Client: The target is a DUF465 domain-containing protein from Hyphomicrobiales: MSLSSHDLVEEFPGQAEQIRDLAAADLHFSNAVAAYTEVNREVLRIESEMEPASDEYLETLKKKRLRHLDEIHEKLLRQRHTGT

My starting nanobody is: QVQLQESGGGLVQAGGSLRLSCAASGRTDSITNMGWFRQAPGKEREFVATIIVSLGWAYYTDSVKGRFTISRDNAKNTVYLQMNSLKPDDTAVYYCAAIKRLYGGSNTPEAYDYWGQGTQVTVSS

This is the structural model for those sequences.
Amino acid sequence: MSLSSHDLVEEFPGQAEQIRDLAAADLHFSNAVAAYTEVNREVLRIESEMEPASDEYLETLKKKRLRHLDEIHEKLLRQRHTGT
Amino acid sequence: QVQLQESGGGLVQAGGSLRLSCAASGRTDSITNMGWFRQAPGKEREFVATIIVSLGWAYYTDSVKGRFTISRDNAKNTVYLQMNSLKPDDTAVYYCAAIKRLYGGSNTPEAYDYWGQGTQVTVSS
């Protein structure tokens, strides 16, 4: 079991159903989830040595992954605050 | 290089059901989304549904919510569109499409890099 998988569900413990439901209702959120998943899969392929890449390119991908994660986090927070 | 092949189209009475399939081959491991679009005669190609391939999470256009279900079988690199409660207005050529890198809205045809040749669905009254 690896904490470095960065699986989206593991980044937001106990919120998997909330995230899935928001992605079903909000296309922009769905796109952010897809973008995070795409970048994370590429990072994992490079880190597992399945694909060659420069350190600079890998670092660029990790920054992109963080930006998508932050976007998802902000949208989840806004969902909680828009109730009233 | 991704190739998409639709199947399952045909003629059906209003209220009936059809299941479309889209088999993907080639370099499919980089596909982010697969989706369905449709084009009726004299109309623009319109978004029907998309699925995030790695998660199996779906998004639908409003007119098909509750009637259509997009799903995937990653072992076979195949995506399905189950169409229930079909109406004459659902008559169209249905296209399967795929995105490698998401650069905008997954509900626009311009976001999709690969397209199938289409399968005809005709719903008679």

Where does it sit?

Consultant: On a mostly helical surface, running from around the target's Ile19 past Leu27, Asn31 and Ala34 to Glu38 and Arg41. Numbering is sequential along each chain, not by an antibody scheme. Every structure and outcome here is computed, not measured.

Client: What do T32G in CDR1 and N107Q in CDR3 do together?

Consultant: They bring a large predicted loss, so the starting design remains the incumbent, our best so far. Thr32 rests against the target's Ala34 and Glu38, and Asn107 against its Leu27. Glycine removes a side chain and glutamine lengthens one, but the mutant has no reliable pose, and neither can be singled out.

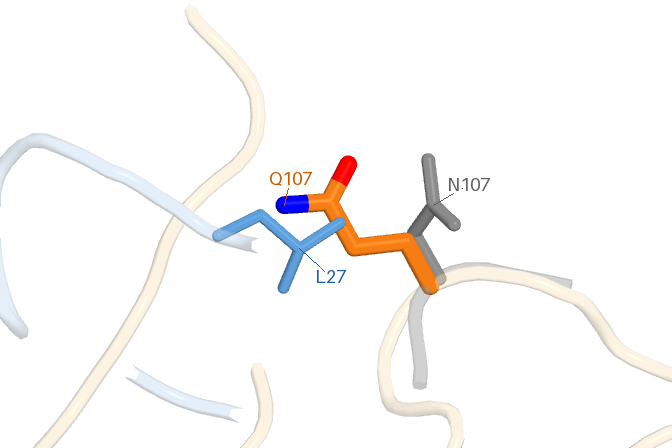
N107Q overlaid on the earlier pose near target Leu27, with the old side chain gray, the new orange and target residues blue. The close-ups each come from a single predicted structure, whose polar contacts are dashed; the text counts only contacts that most of the models share.

Client: What about I52L in CDR2 with G104L in CDR3?

Consultant: The modelled interaction gets much weaker, and both are dropped. Ile52 lies against the target's Val33 and Ala34, while Gly104 only grazes its Asn31. Different branching or added bulk could spoil the fit, but without a trustworthy pose the cause stays open.

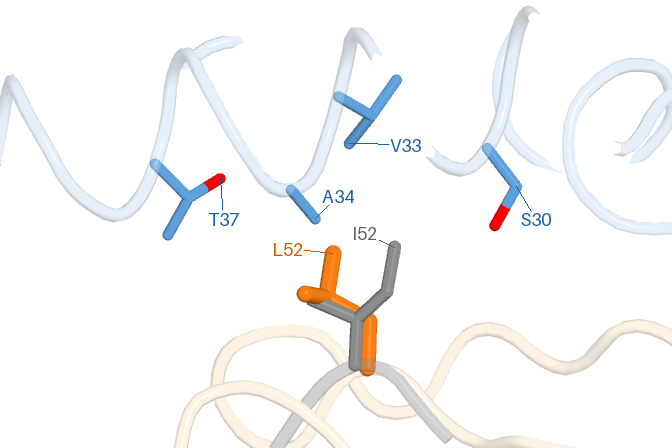
I52L beside target Ser30, Val33, Ala34 and Thr37.

Client: And W57F, in CDR2?

Consultant: That is a predicted gain, and the mutant becomes the incumbent. Tryptophan touches the target's Ile19, Arg20 and Val33. Phenylalanine keeps Ile19 and Arg20 but gives up Val33, while the binder's Leu55 now meets target Thr37. The smaller ring may let the loop settle better while still covering nonpolar surface.

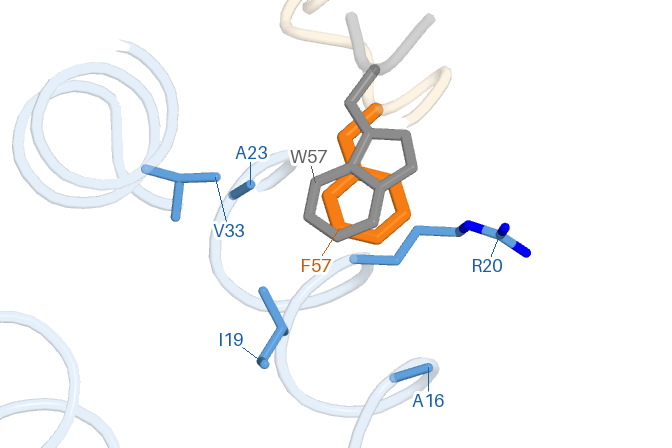
W57F near target Ile19, Arg20 and Val33.

Client: Suppose we add N33L in CDR1 and L102V in CDR3.

Consultant: The modelled interaction gets stronger, and both carry forward. The binder's Asn33 hardly reaches target Ala34, whereas leucine nestles against it. Val102 keeps leucine's contacts with target Ala34 and Ala35 and the backbone hydrogen bond to Glu38. It loses target Asn31, as does the backbone of binder Ser106. Better nonpolar cover of the alanines plausibly helps, though the credit belongs to the pair.

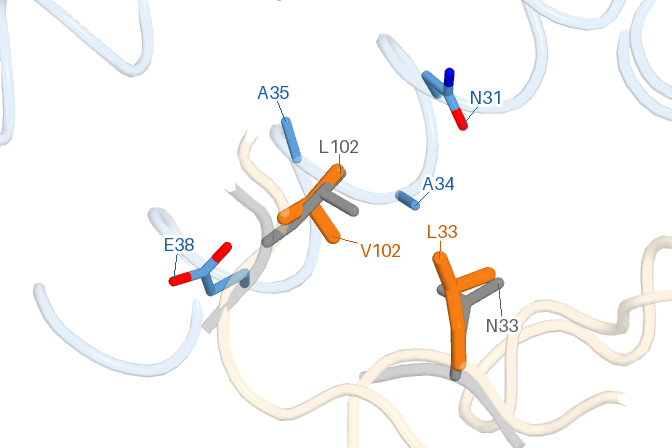
L102V and N33L with target Asn31, Ala34, Ala35 and Glu38.

Client: How does T32V fare?

Consultant: It gives a predicted loss, so threonine stays. In the incumbent, Thr32 touches the target's Ala34 and hydrogen-bonds to its Arg41. Valine, similar in shape but lacking the hydroxyl, touches Ala34 and Glu38 and loses that bond. The backbones of binder Asp29 and Ile31 pick up bonds to Arg41, apparently without compensating.

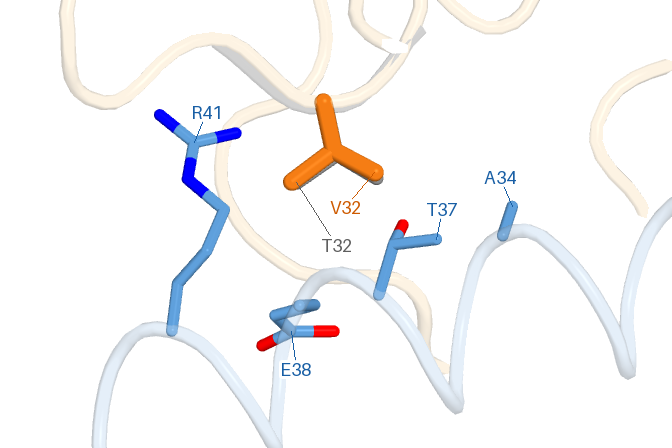
T32V among target Ala34, Thr37, Glu38 and Arg41.

Client: What does G105D do in CDR3?

Consultant: The prediction is essentially unchanged, and the incumbent stands. Glycine only brushes the target's Asn31; aspartate hydrogen-bonds to it and reaches Leu27. Meanwhile, binder Arg101 loses its salt bridge to target Glu38 but also escapes the like charge of target Lys64. These effects may cancel.

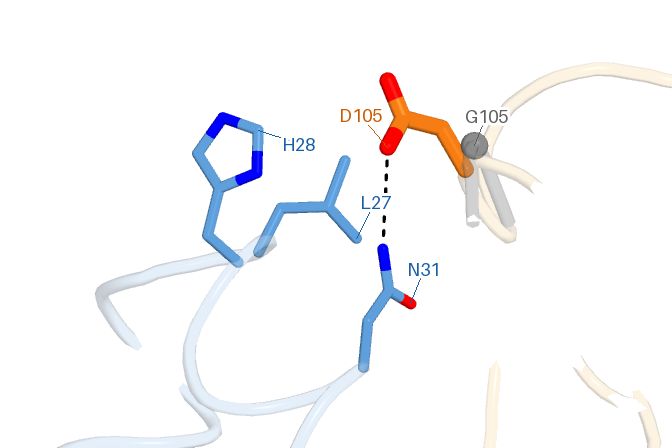
G105D facing target Leu27, His28 and Asn31.

Client: And L55I with F57Y, both in CDR2?

Consultant: Together they weaken the modelled interaction and are set aside. Residue 55 still meets the target's Thr37, and the ring still meets its Ile19 and Arg20. In CDR1, bonds to target Arg41 shift from Thr32 and the Ser30 backbone to the Asp29 and Ile31 backbones. Altered branching or the added hydroxyl might nudge the binder, but their effects cannot be separated.

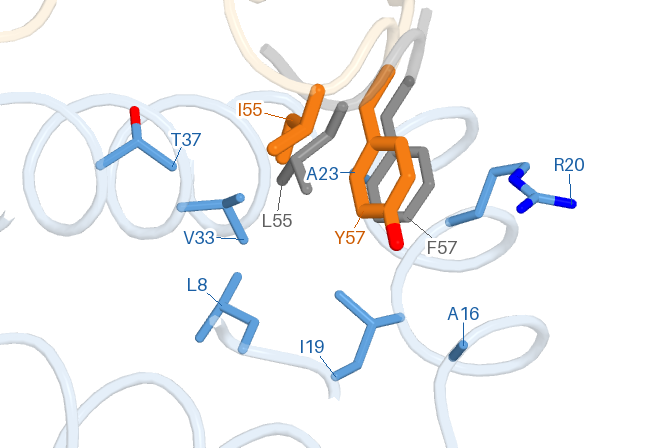
F57Y and L55I near target Ile19, Arg20, Val33 and Thr37.

Client: What happens with Y59K in CDR2?

Consultant: A large predicted loss follows, and tyrosine is retained. Its ring spreads over the target's Ala24, Ala25, Asp26 and Leu27. Lysine might seem a partner for Asp26, but the mutant has no dependable pose. A flexible, charged chain probably cannot replace that broad, flat contact.

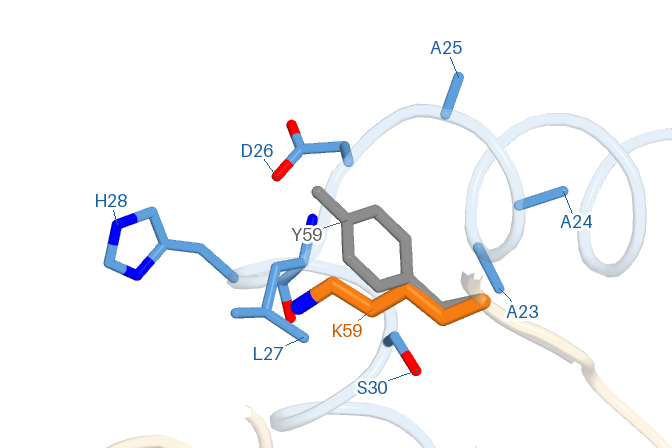
Y59K overlaid on the earlier pose beside target Ala24, Ala25, Asp26 and Leu27.

Client: Does K100R in CDR3 matter?

Consultant: The modelled interaction holds level, and lysine stays. Both side chains are positive and only skim the target's Glu38 and Arg41, so the swap seems to alter little that the target encounters.

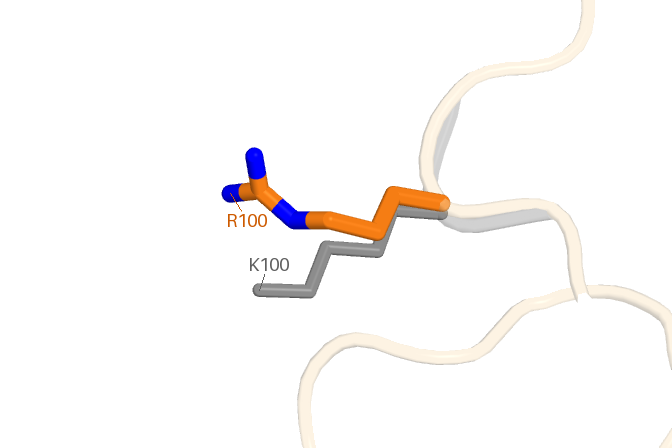
K100R, with no target residue close enough to be drawn.

Client: What about G104Q?

Consultant: There is no appreciable predicted change, so it is not kept. Glutamine, like glycine, makes only glancing contact with target Asn31, although binder Val102 now touches that residue. The position evidently has room for this side chain but little for it to do.

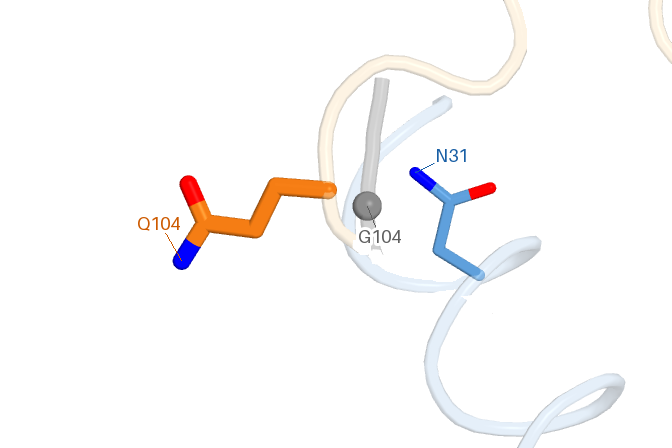
G104Q near target Asn31.

Client: And G105L?

Consultant: This mutant shows a predicted gain and takes over as the incumbent. Where glycine scarcely meets the target's Asn31, leucine lies across Leu27, His28 and Asn31. The backbones of binder Gly104 and Ser106 also gain hydrogen bonds to Asn31. Since aspartate here makes no net difference, the benefit probably comes from nonpolar bulk that covers the patch and seats the loop.

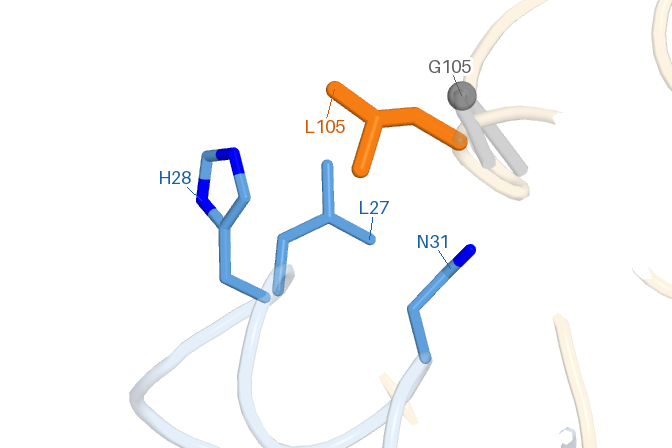
G105L against target Leu27, His28 and Asn31.

Client: How about D29N in CDR1?

Consultant: The prediction stays about the same, and aspartate remains. Asp29 forms a salt bridge with the target's Arg45; neutral asparagine gives that up and merely grazes Arg41. The bridge seems to contribute little, as is common for charge pairs exposed to water.

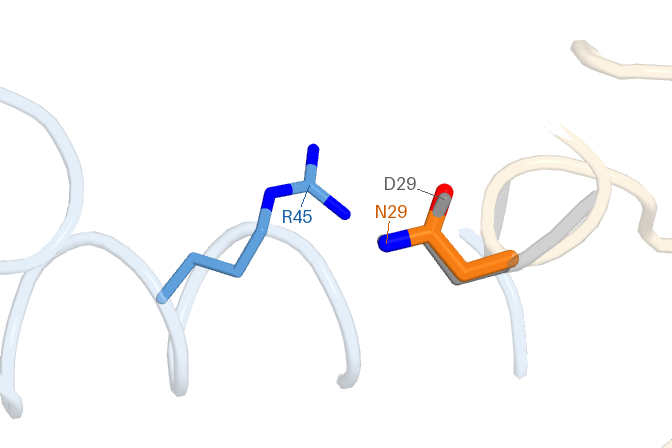
D29N near target Arg45.

Client: What does I52Q do?

Consultant: It makes the modelled interaction weaker, so isoleucine stays. Ile52 covers the target's Val33 and Ala34. Glutamine keeps Ala34 and hydrogen-bonds to target Ser30, both side chain and backbone, but leaves Val33. Binder Phe57 gains contact with target Ala23 and Val33, while Leu55 loses target Thr37. The new polar bonds apparently do not repay the loss of isoleucine's nonpolar fit.

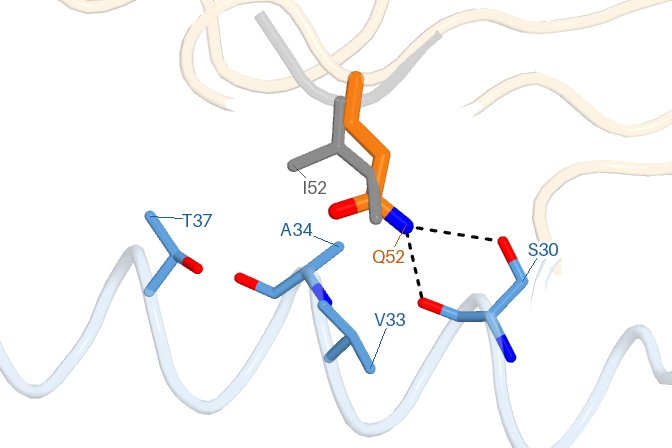
I52Q with target Ser30, Val33, Ala34 and Thr37.

Client: And F57D?

Consultant: The predicted loss is large, and the incumbent is unchanged. Phenylalanine leans on the target's Ile19 and Arg20, whereas the mutant yields no credible pose. Aspartate could in principle pair with arginine, but this spot seems to need a ring's nonpolar surface more than an opposite charge.

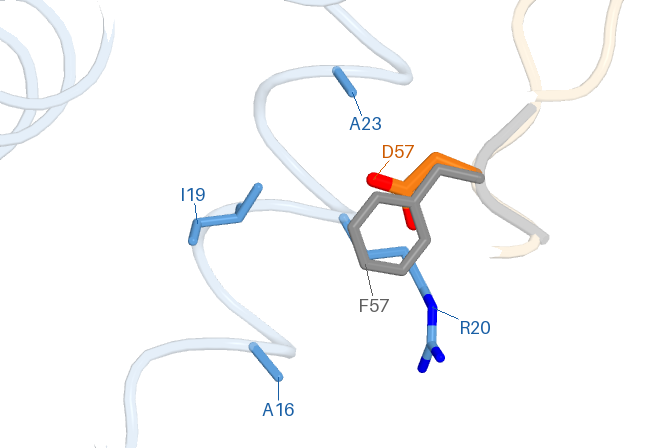
F57D overlaid on the earlier pose near target Ile19 and Arg20.

Client: What comes of I31W in CDR1?

Consultant: The modelled interaction weakens, and the mutation is discarded. Isoleucine and tryptophan alike make only marginal contact with target Arg41, while binder Leu105 loses its contact with target Asn31. The bulky ring might disturb the loops indirectly, but the local contacts do not explain the result.

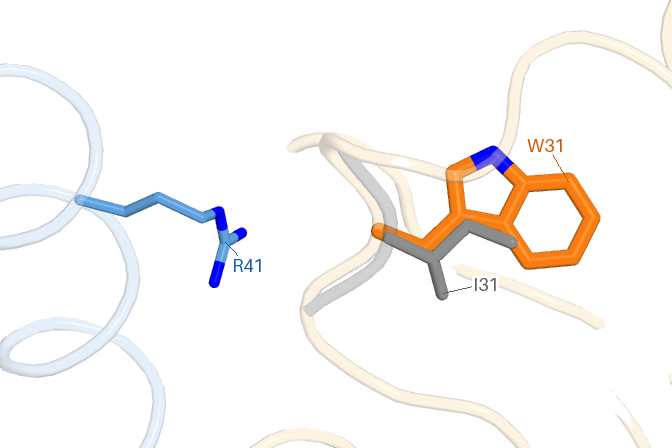
I31W near target Arg41.

Client: And S30W, also in CDR1?

Consultant: It is neither a predicted gain nor a loss, so serine stays. The backbone hydrogen bond to target Arg41 persists, and tryptophan adds contact with the target's Arg45 and Glu51. Covering these charged residues at the rim appears to earn little.

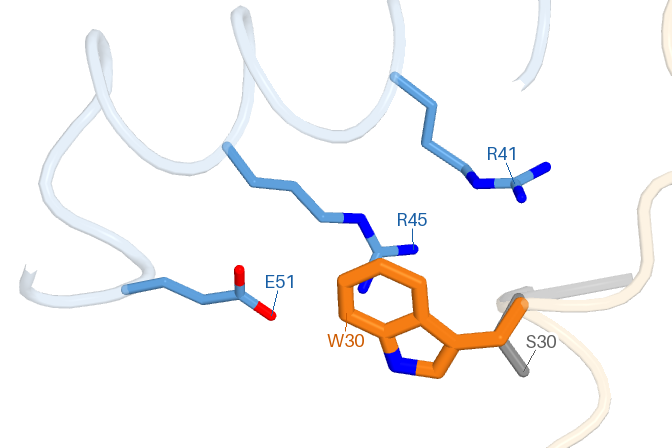
S30W beside target Arg41, Arg45 and Glu51.

Client: Which design is best overall?

Consultant: The one carrying N33L, W57F, L102V and G105L, which has a confidently modelled interface and a large predicted gain over the start.

Its sequence is: QVQLQESGGGLVQAGGSLRLSCAASGRTDSITLMGWFRQAPGKEREFVATIIVSLGFAYYTDSVKGRFTISRDNAKNTVYLQMNSLKPDDTAVYYCAAIKRVYGLSNTPEAYDYWGQGTQVTVSS

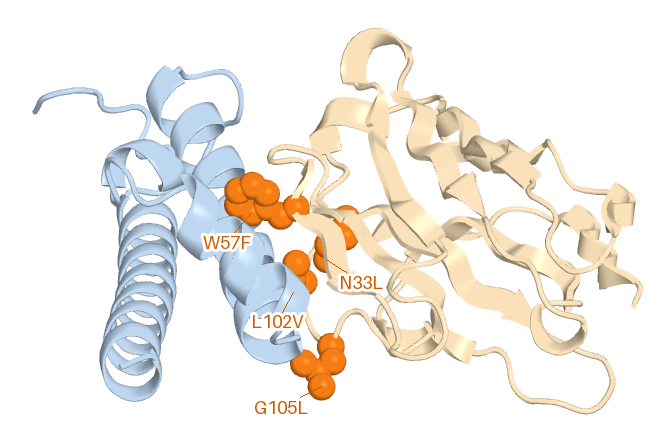
The whole final complex, with the target pale blue, the binder pale orange and side chains that differ from the start as orange spheres.

Client: So what does this target want from a binder?

Consultant: The predictions favor well-fitted nonpolar side chains along its helical face. In CDR2, that means Phe57 against the target's Ile19 and Arg20, Tyr59 over its Ala24 to Leu27 stretch, and Ile52 on its Val33 and Ala34. The binder's Leu33 and Val102, supported only as a pair, cover target Ala34 and Ala35, while Leu105 covers target Leu27, His28 and Asn31.

They also favor particular hydrogen bonds: Thr32's hydroxyl to target Arg41, and the CDR3 backbone to target Asn31. Binder positions 29, 30, 100 and 104 tolerate the single mutations tried without a predicted benefit.

They argue against replacing the rings at binder positions 57 and 59 with charges, putting glutamine at 52 or tryptophan at 31, and removing the hydroxyl at 32. An extra contact or a nearby opposite charge is not enough on its own to expect stronger binding.